# Mutating a nanobody against ribosomal silencing factor RsfS

The target was ribosomal silencing factor RsfS from Candidatus Tectomicrobia.

Target sequence: MLSIEEKTRICALAADSRKANGILVLDVGPLSSIADRFLICSGSSDRQVRAIADAIREELSKQGEKPLAVEGYDQGTWILIDCADLILHVFDDETREFYNLEHLWHQAAKIDVAGLSPAPVAGG

Starting nanobody binder, numbered sequentially along the chain: EVQLVESGGGLVQAGESLRLSCAASGSISRIIVMGWYRQPPGKQREGVAAISDYGGTQYAESVKGRFAISKANAKNTVYLQMNSLRPEDTAVYYCKVVSLQGEYWGQGTQVTVSS

This is the structural model for those sequences.
Amino acid sequence: MLSIEEKTRICALAADSRKANGILVLDVGPLSSIADRFLICSGSSDRQVRAIADAIREELSKQGEKPLAVEGYDQGTWILIDCADLILHVFDDETREFYNLEHLWHQAAKIDVAGLSPAPVAGG
Amino acid sequence: EVQLVESGGGLVQAGESLRLSCAASGSISRIIVMGWYRQPPGKQREGVAAISDYGGTQYAESVKGRFAISKANAKNTVYLQMNSLRPEDTAVYYCKVVSLQGEYWGQGTQVTVSS
């Protein structure tokens, strides 16, 4: 069984491998009993959204992990992948903008994922 | 099998208020987000308001300050208080619930705002 740290890293890198936009991890455990973490990302099309979800599931499977459920896959606008303590949210860009889970969960701390390039755009 | 039941729509004059409600007919566990969409005549469906399971809220810019979303956790019920209604708020309003079991939509309720 993977630790939440290992799951988070695997899923984030898998999403990044399919060019997911804005990979963000929220520590929701202090606020909710649903899960400990949300991983949020988006794709520019339903095809990319499904491809991101596929990559996540494939990489978890290589580690012997199987999600409890996958919802919304066919529509490709908001795919939920239930990995128990970690919930993956793969949106299309428009749906992500509306729900703005980052704002809905604004009290949740952001978790940095090693090996991603989240670098802020600095002046210059 | 869970159904979302909407109520509170109708015809009102500009400047008046309406309160929409949406309740699940059965149990939905592990709800992440509840919210409202609307479809104005001849336009695409658009998001209006959303509320998370812990109470965080989000609003479309066009309704900020006029609409308020709230919930009653014990009943899995979400409300939309619509104040200072304008003719452009005329639409079919849809309730949506997103849970780890899946997403659910209401059948829609008509809101018509006349001048």

All structures and binding outcomes here were computed, and none was measured by experiment.

## Step 1: I31→G

With I31→G in the binder's CDR1, the predicted binding outlook was negative. Both residues only grazed target I34, but the neighboring binder R30 lost its salt bridge to target D82, and binder Y37 lost its packing on target F98. Glycine may have loosened the loop, at a cost that new contacts elsewhere did not repay.

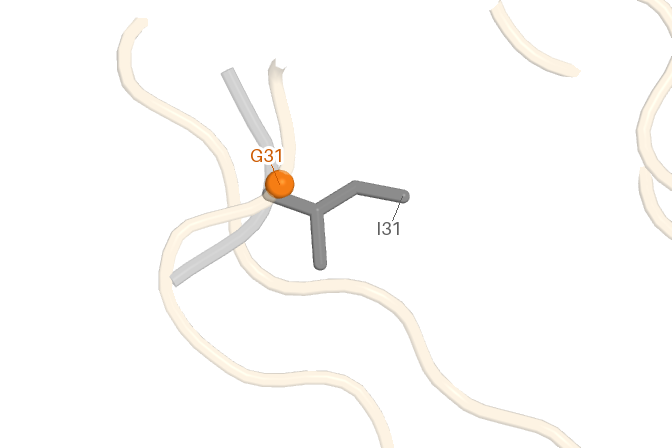
I31→G, with the old side chain gray and the new one orange; target residues, blue in the close-ups, are too distant to appear here. Throughout, dashed lines are the polar contacts of just the one model drawn; the discussion ignores those that don't recur across predictions.

## Step 2: S99→D

Predicted binding strength for the CDR3 variant S99→D was lower than for the running best, still the starting design. Serine and aspartate alike lay at the fringe of target L80, so the added charge found no partner. Elsewhere, two packing contacts appeared while binder I32 lost target F38, suggesting an indirect effect.

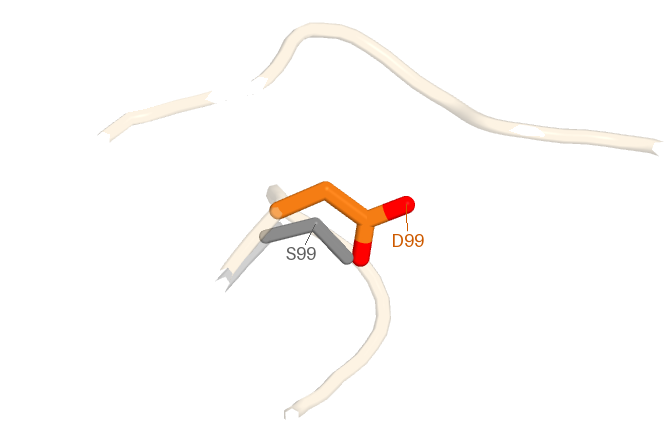
S99→D, with no target residue near enough to be drawn.

## Step 3: G102→S

The binder's CDR3 was modified through G102→S, and its computed affinity fell. Each residue made only marginal contact with target E71, and nothing else changed, so the contacts did not explain the result. Glycine may have permitted a backbone shape less comfortable for serine.

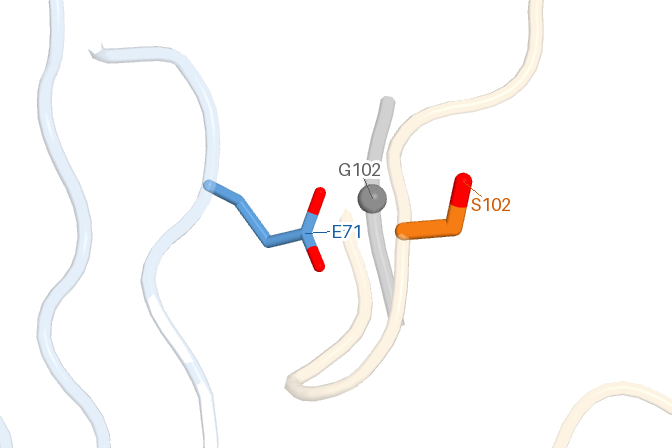
G102→S beside target E71.

## Step 4: V33→E

Once V33→E was in CDR1, expected affinity was lower. Valine had packed against target W78, Y99 and L104, whereas glutamate kept only L104. A carboxylate gives up favorable interactions with water when it enters such a nonpolar patch, which probably outweighed the packing gained at other positions.

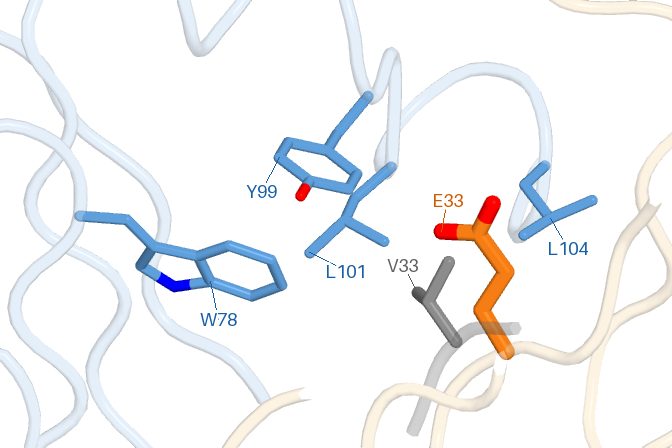
V33→E with target W78, Y99, L101 and L104.

## Step 5: K96→Y

Checked in silico, K96→Y in CDR3 looked like an upgrade. Lysine had hydrogen-bonded to Y99 on a target helix, and tyrosine packed against that residue instead. Binder Q58 also gained hydrogen bonds to target H103 and the backbone of target Y99, while binder S52 settled against target L104.

The aromatic ring apparently suited this surface better than a flexible, charged chain. Y96 was carried forward in the new running best.

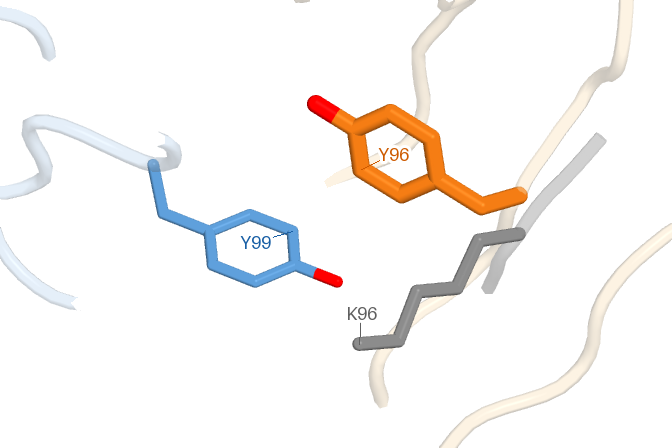
K96→Y beside target Y99.

## Step 6: A50→L

The modelled outlook for A50→L in CDR2 was unfavorable. Alanine had scarcely reached target L104, while leucine packed against target F98, Y99 and L104. Further contacts formed elsewhere, but binder Q58 lost its hydrogen bond to target H103. The larger side chain may have crowded a close-fitting region, where more contact need not mean a better fit.

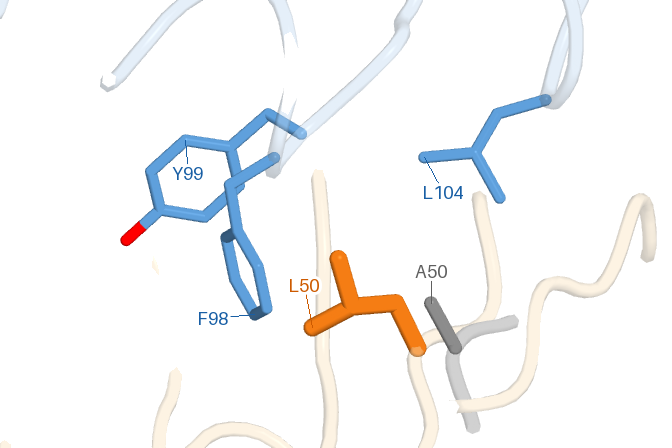
A50→L with target F98, Y99 and L104.

## Step 7: Y54→N

The CDR2 variant Y54→N was predicted to bind more weakly than the running best. Tyrosine had packed on target L31 and W105 and hydrogen-bonded to the backbone of target L104. Asparagine retained only the W105 contact, and other binder contacts rearranged. Although it can form hydrogen bonds, asparagine probably lacked the reach and broad surface to replace the ring.

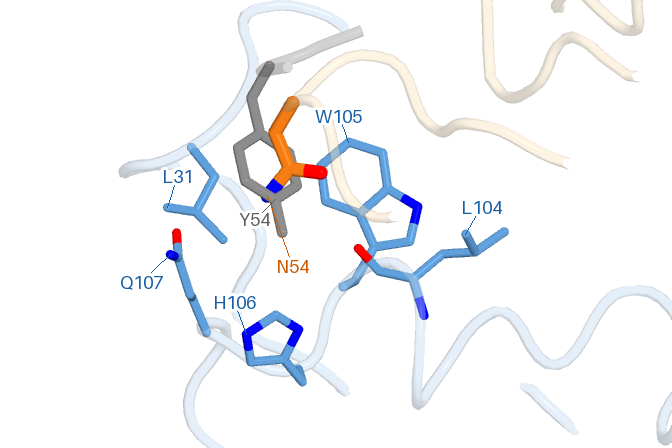
Y54→N with target L31, L104, W105, H106 and Q107.

## Step 8: Q101→R

When CDR3 was altered by Q101→R, computed affinity rose. Glutamine had only brushed target E71. Arginine packed against target A69 and formed a salt bridge with target D82, both on strands. Its length and positive charge seemed well matched to this acidic area, and R101 joined Y96 in the running best.

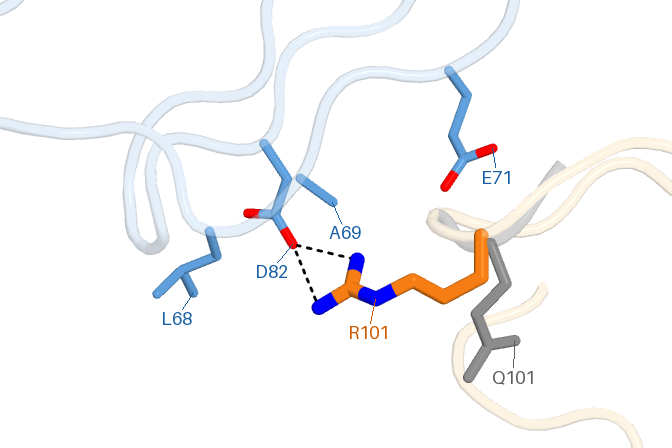
Q101→R with target L68, A69, E71 and D82.

## Step 9: I51→W

With I51→W in CDR2, expected affinity was far lower. Isoleucine had made little contact with the target beyond grazing L104, and the variant could not be placed reliably on the target. This position commonly faces into the nanobody's core, so tryptophan may have disturbed the support beneath the loop.

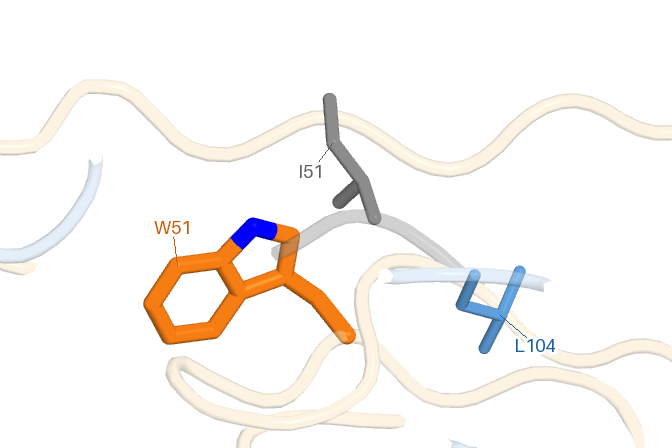
I51→W near target L104.

## Step 10: S99→N

In the computation, S99→N in CDR3 looked like a downgrade. Asparagine stayed as peripheral to target L80 as serine had been, although binder E103 gained packing and a hydrogen bond with target Y99. The contacts did not account for the decline. Since both aspartate and neutral asparagine fared worse, the loop may simply have preferred the smaller serine.

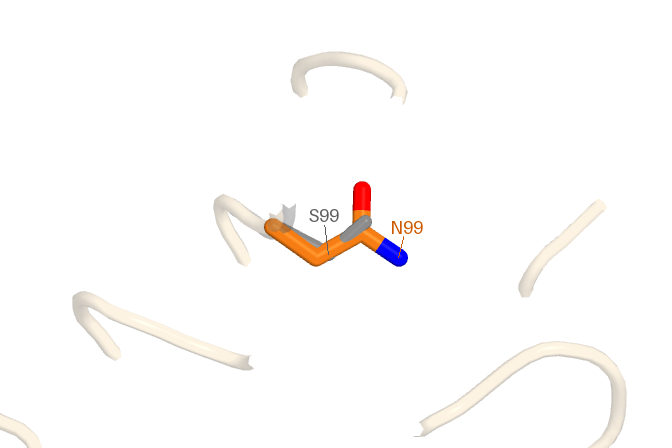
S99→N, with no target residue within drawing range.

## Step 11: T57→W

For T57→W in CDR2, the predicted outlook was negative. Threonine had lain at the edge of target L104, and tryptophan merely skimmed target H103 and L104. The large ring thus added no substantial packing, though the contacts left unclear why it did worse.

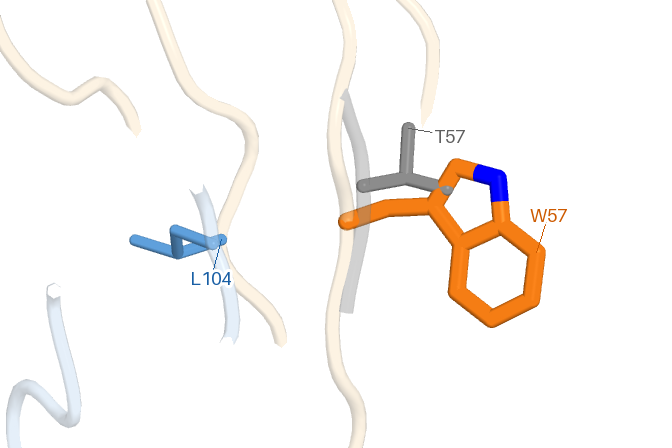
T57→W near target L104.

## Step 12: R101→Y

Modelled binding of the CDR3 variant R101→Y was weaker than that of the running best. Tyrosine preserved the packing on target A69 but could not form the salt bridge to target D82. Together with the earlier comparison against glutamine, this suggested that arginine's charge mattered more than its bulk. R101 was retained.

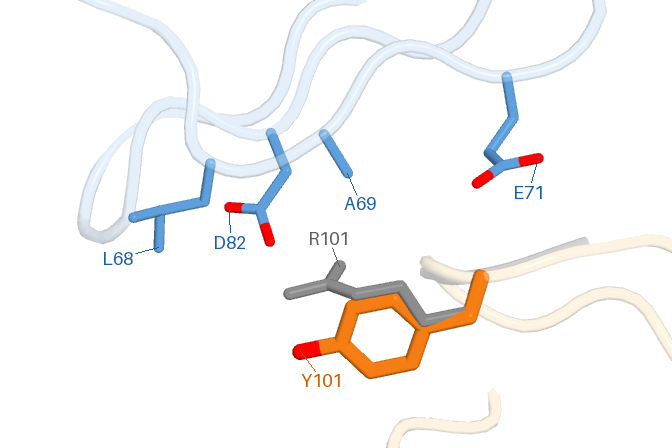
R101→Y with target L68, A69, E71 and D82.

## Step 13: V98→N

Introducing V98→N into CDR3 lowered the computed affinity. Both side chains packed on target W78, but a polar amide was probably a poorer partner for the indole ring than valine was. Binder S52 also lost its packing on target L104, and binder Q58 its hydrogen bond to the backbone of target Y99.

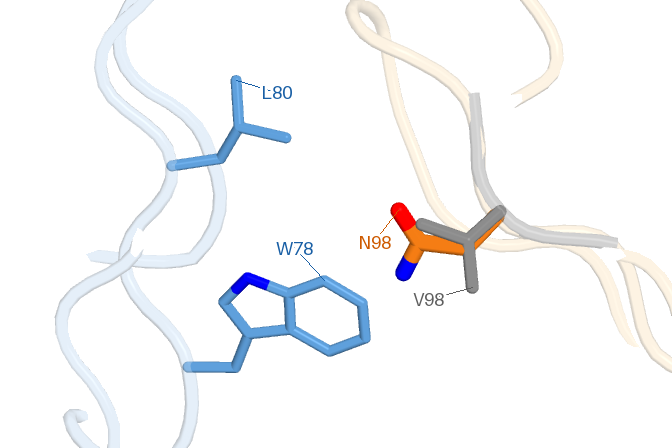
V98→N with target W78 and L80.

## Step 14: L100→F

Once L100→F was in CDR3, affinity was expected to be lower. Leucine had packed against target I34, L80 and I87. Phenylalanine kept both isoleucines but lost L80, and a new hydrogen bond from binder E103 to target Y99 did not compensate. A flat ring seemed to fit this aliphatic cluster less well than a branched chain.

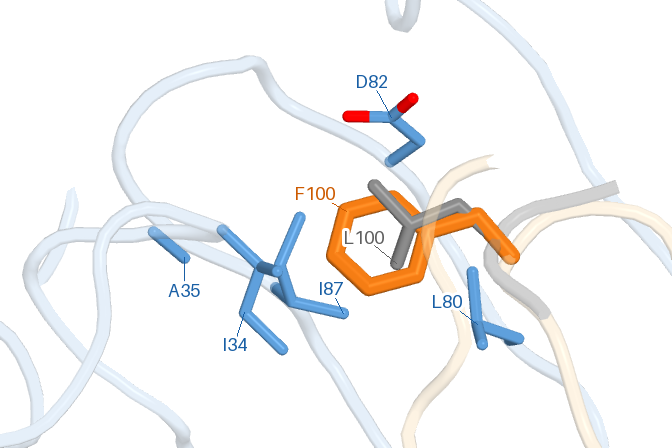
L100→F with target I34, A35, L80, D82 and I87.

## Step 15: S52→F

Evaluated in silico, S52→F in CDR2 looked like a severe downgrade. Serine had rested against target L104 and W105, whereas the phenylalanine variant yielded no trustworthy binding arrangement. With the binder already so close to this target helix, there was probably no room for a ring.

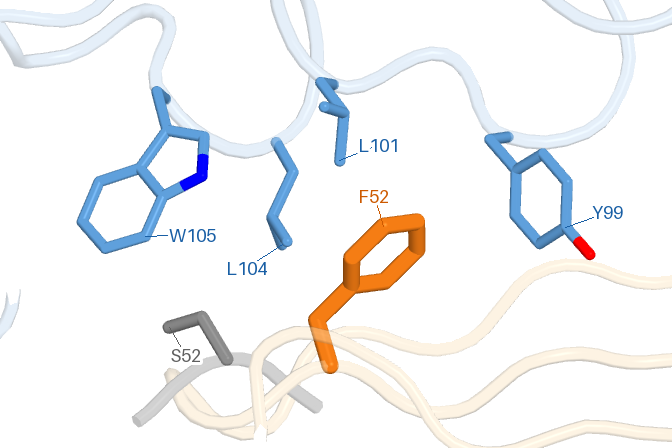
S52→F with target Y99, L101, L104 and W105.

## Step 16: I32→F

The predicted outlook for I32→F in CDR1 was positive. In the running best, isoleucine had packed on target F38 and W105. Phenylalanine kept both and also reached target W78, L80 and H89. Elsewhere, binder E103 gained packing on target W78, while binder D53 lost it on target I34.

The ring appeared to fill a largely aromatic pocket between the target's strands and a helix more completely. F32 was carried forward alongside Y96 and R101.

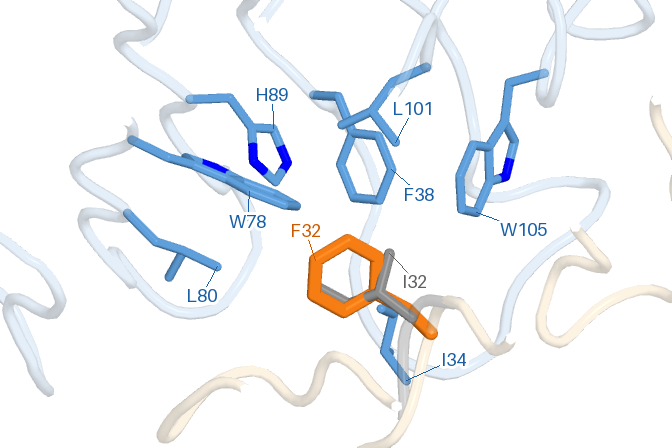
I32→F with target I34, F38, W78, L80, H89, L101 and W105.

## Step 17: L100→E

Predicted binding strength for the CDR3 variant L100→E was far below that of the running best. Leucine's partners had been target I34, L80 and I87, but with glutamate no dependable complex emerged. Placing a negative charge in this nonpolar cluster, near target D82, was probably much more costly than the imperfect fit of phenylalanine.

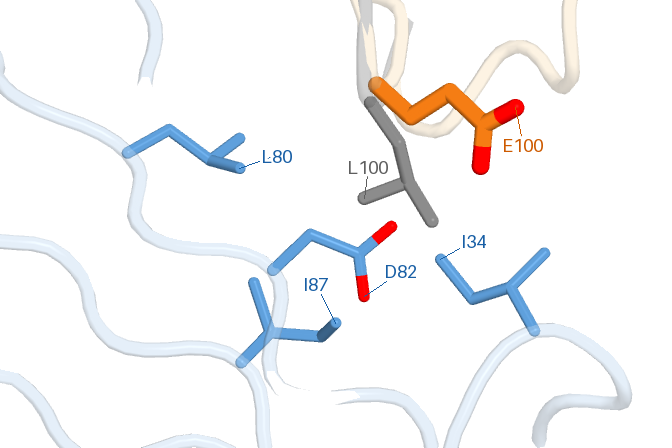
L100→E laid onto the earlier design's pose, with target I34, L80, D82 and I87.

## The resulting design

The best design combined K96→Y, Q101→R and I32→F. It was predicted to bind far better than the starting nanobody, and its interface was modelled with confidence.

Final sequence: EVQLVESGGGLVQAGESLRLSCAASGSISRIFVMGWYRQPPGKQREGVAAISDYGGTQYAESVKGRFAISKANAKNTVYLQMNSLRPEDTAVYYCYVVSLRGEYWGQGTQVTVSS

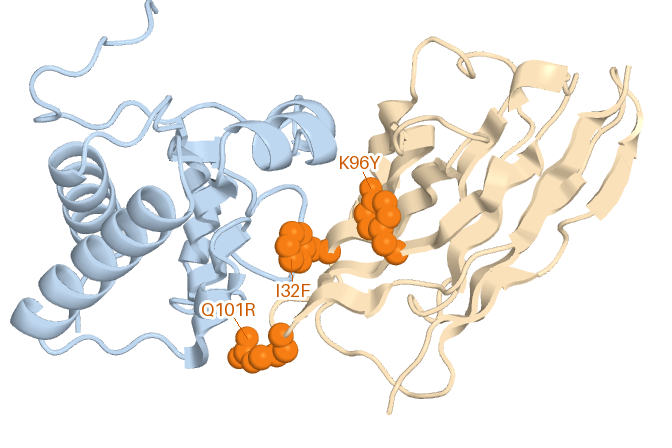
The final complex, with the target pale blue, the binder pale orange and the side chains that differ from the start as orange spheres.

## What this target wants from a binder

The predictions favored nonpolar side chains matched in shape to each part of the site. Aromatic rings suited binder position 32, in the pocket formed by target F38, W78, L80, H89 and W105, and position 96, against target Y99. Binder Y54 supplied a further ring against target L31 and W105, along with a hydrogen bond to the backbone of L104. Branched aliphatic residues were preferred at binder V33 beside target L104 and W105, V98 against target W78, and L100 in the cluster of target I34, L80 and I87.

Among polar interactions, the predictions favored a long, positively charged side chain at binder position 101, paired with target D82. Binder Q58 hydrogen-bonded to target H103 and the Y99 backbone, and binder D53 to target S32, although neither binder residue was tested by mutation.

The models disfavored acidic residues at binder positions 33 and 100, and asparagine in place of Y54 or V98. They also disfavored added bulk at positions 50, 51, 52 and 57 of CDR2, most strongly at 51 and 52. Binder I31, S99 and G102 hardly met the target, yet every replacement tried there was predicted to weaken binding, so they too were best left alone.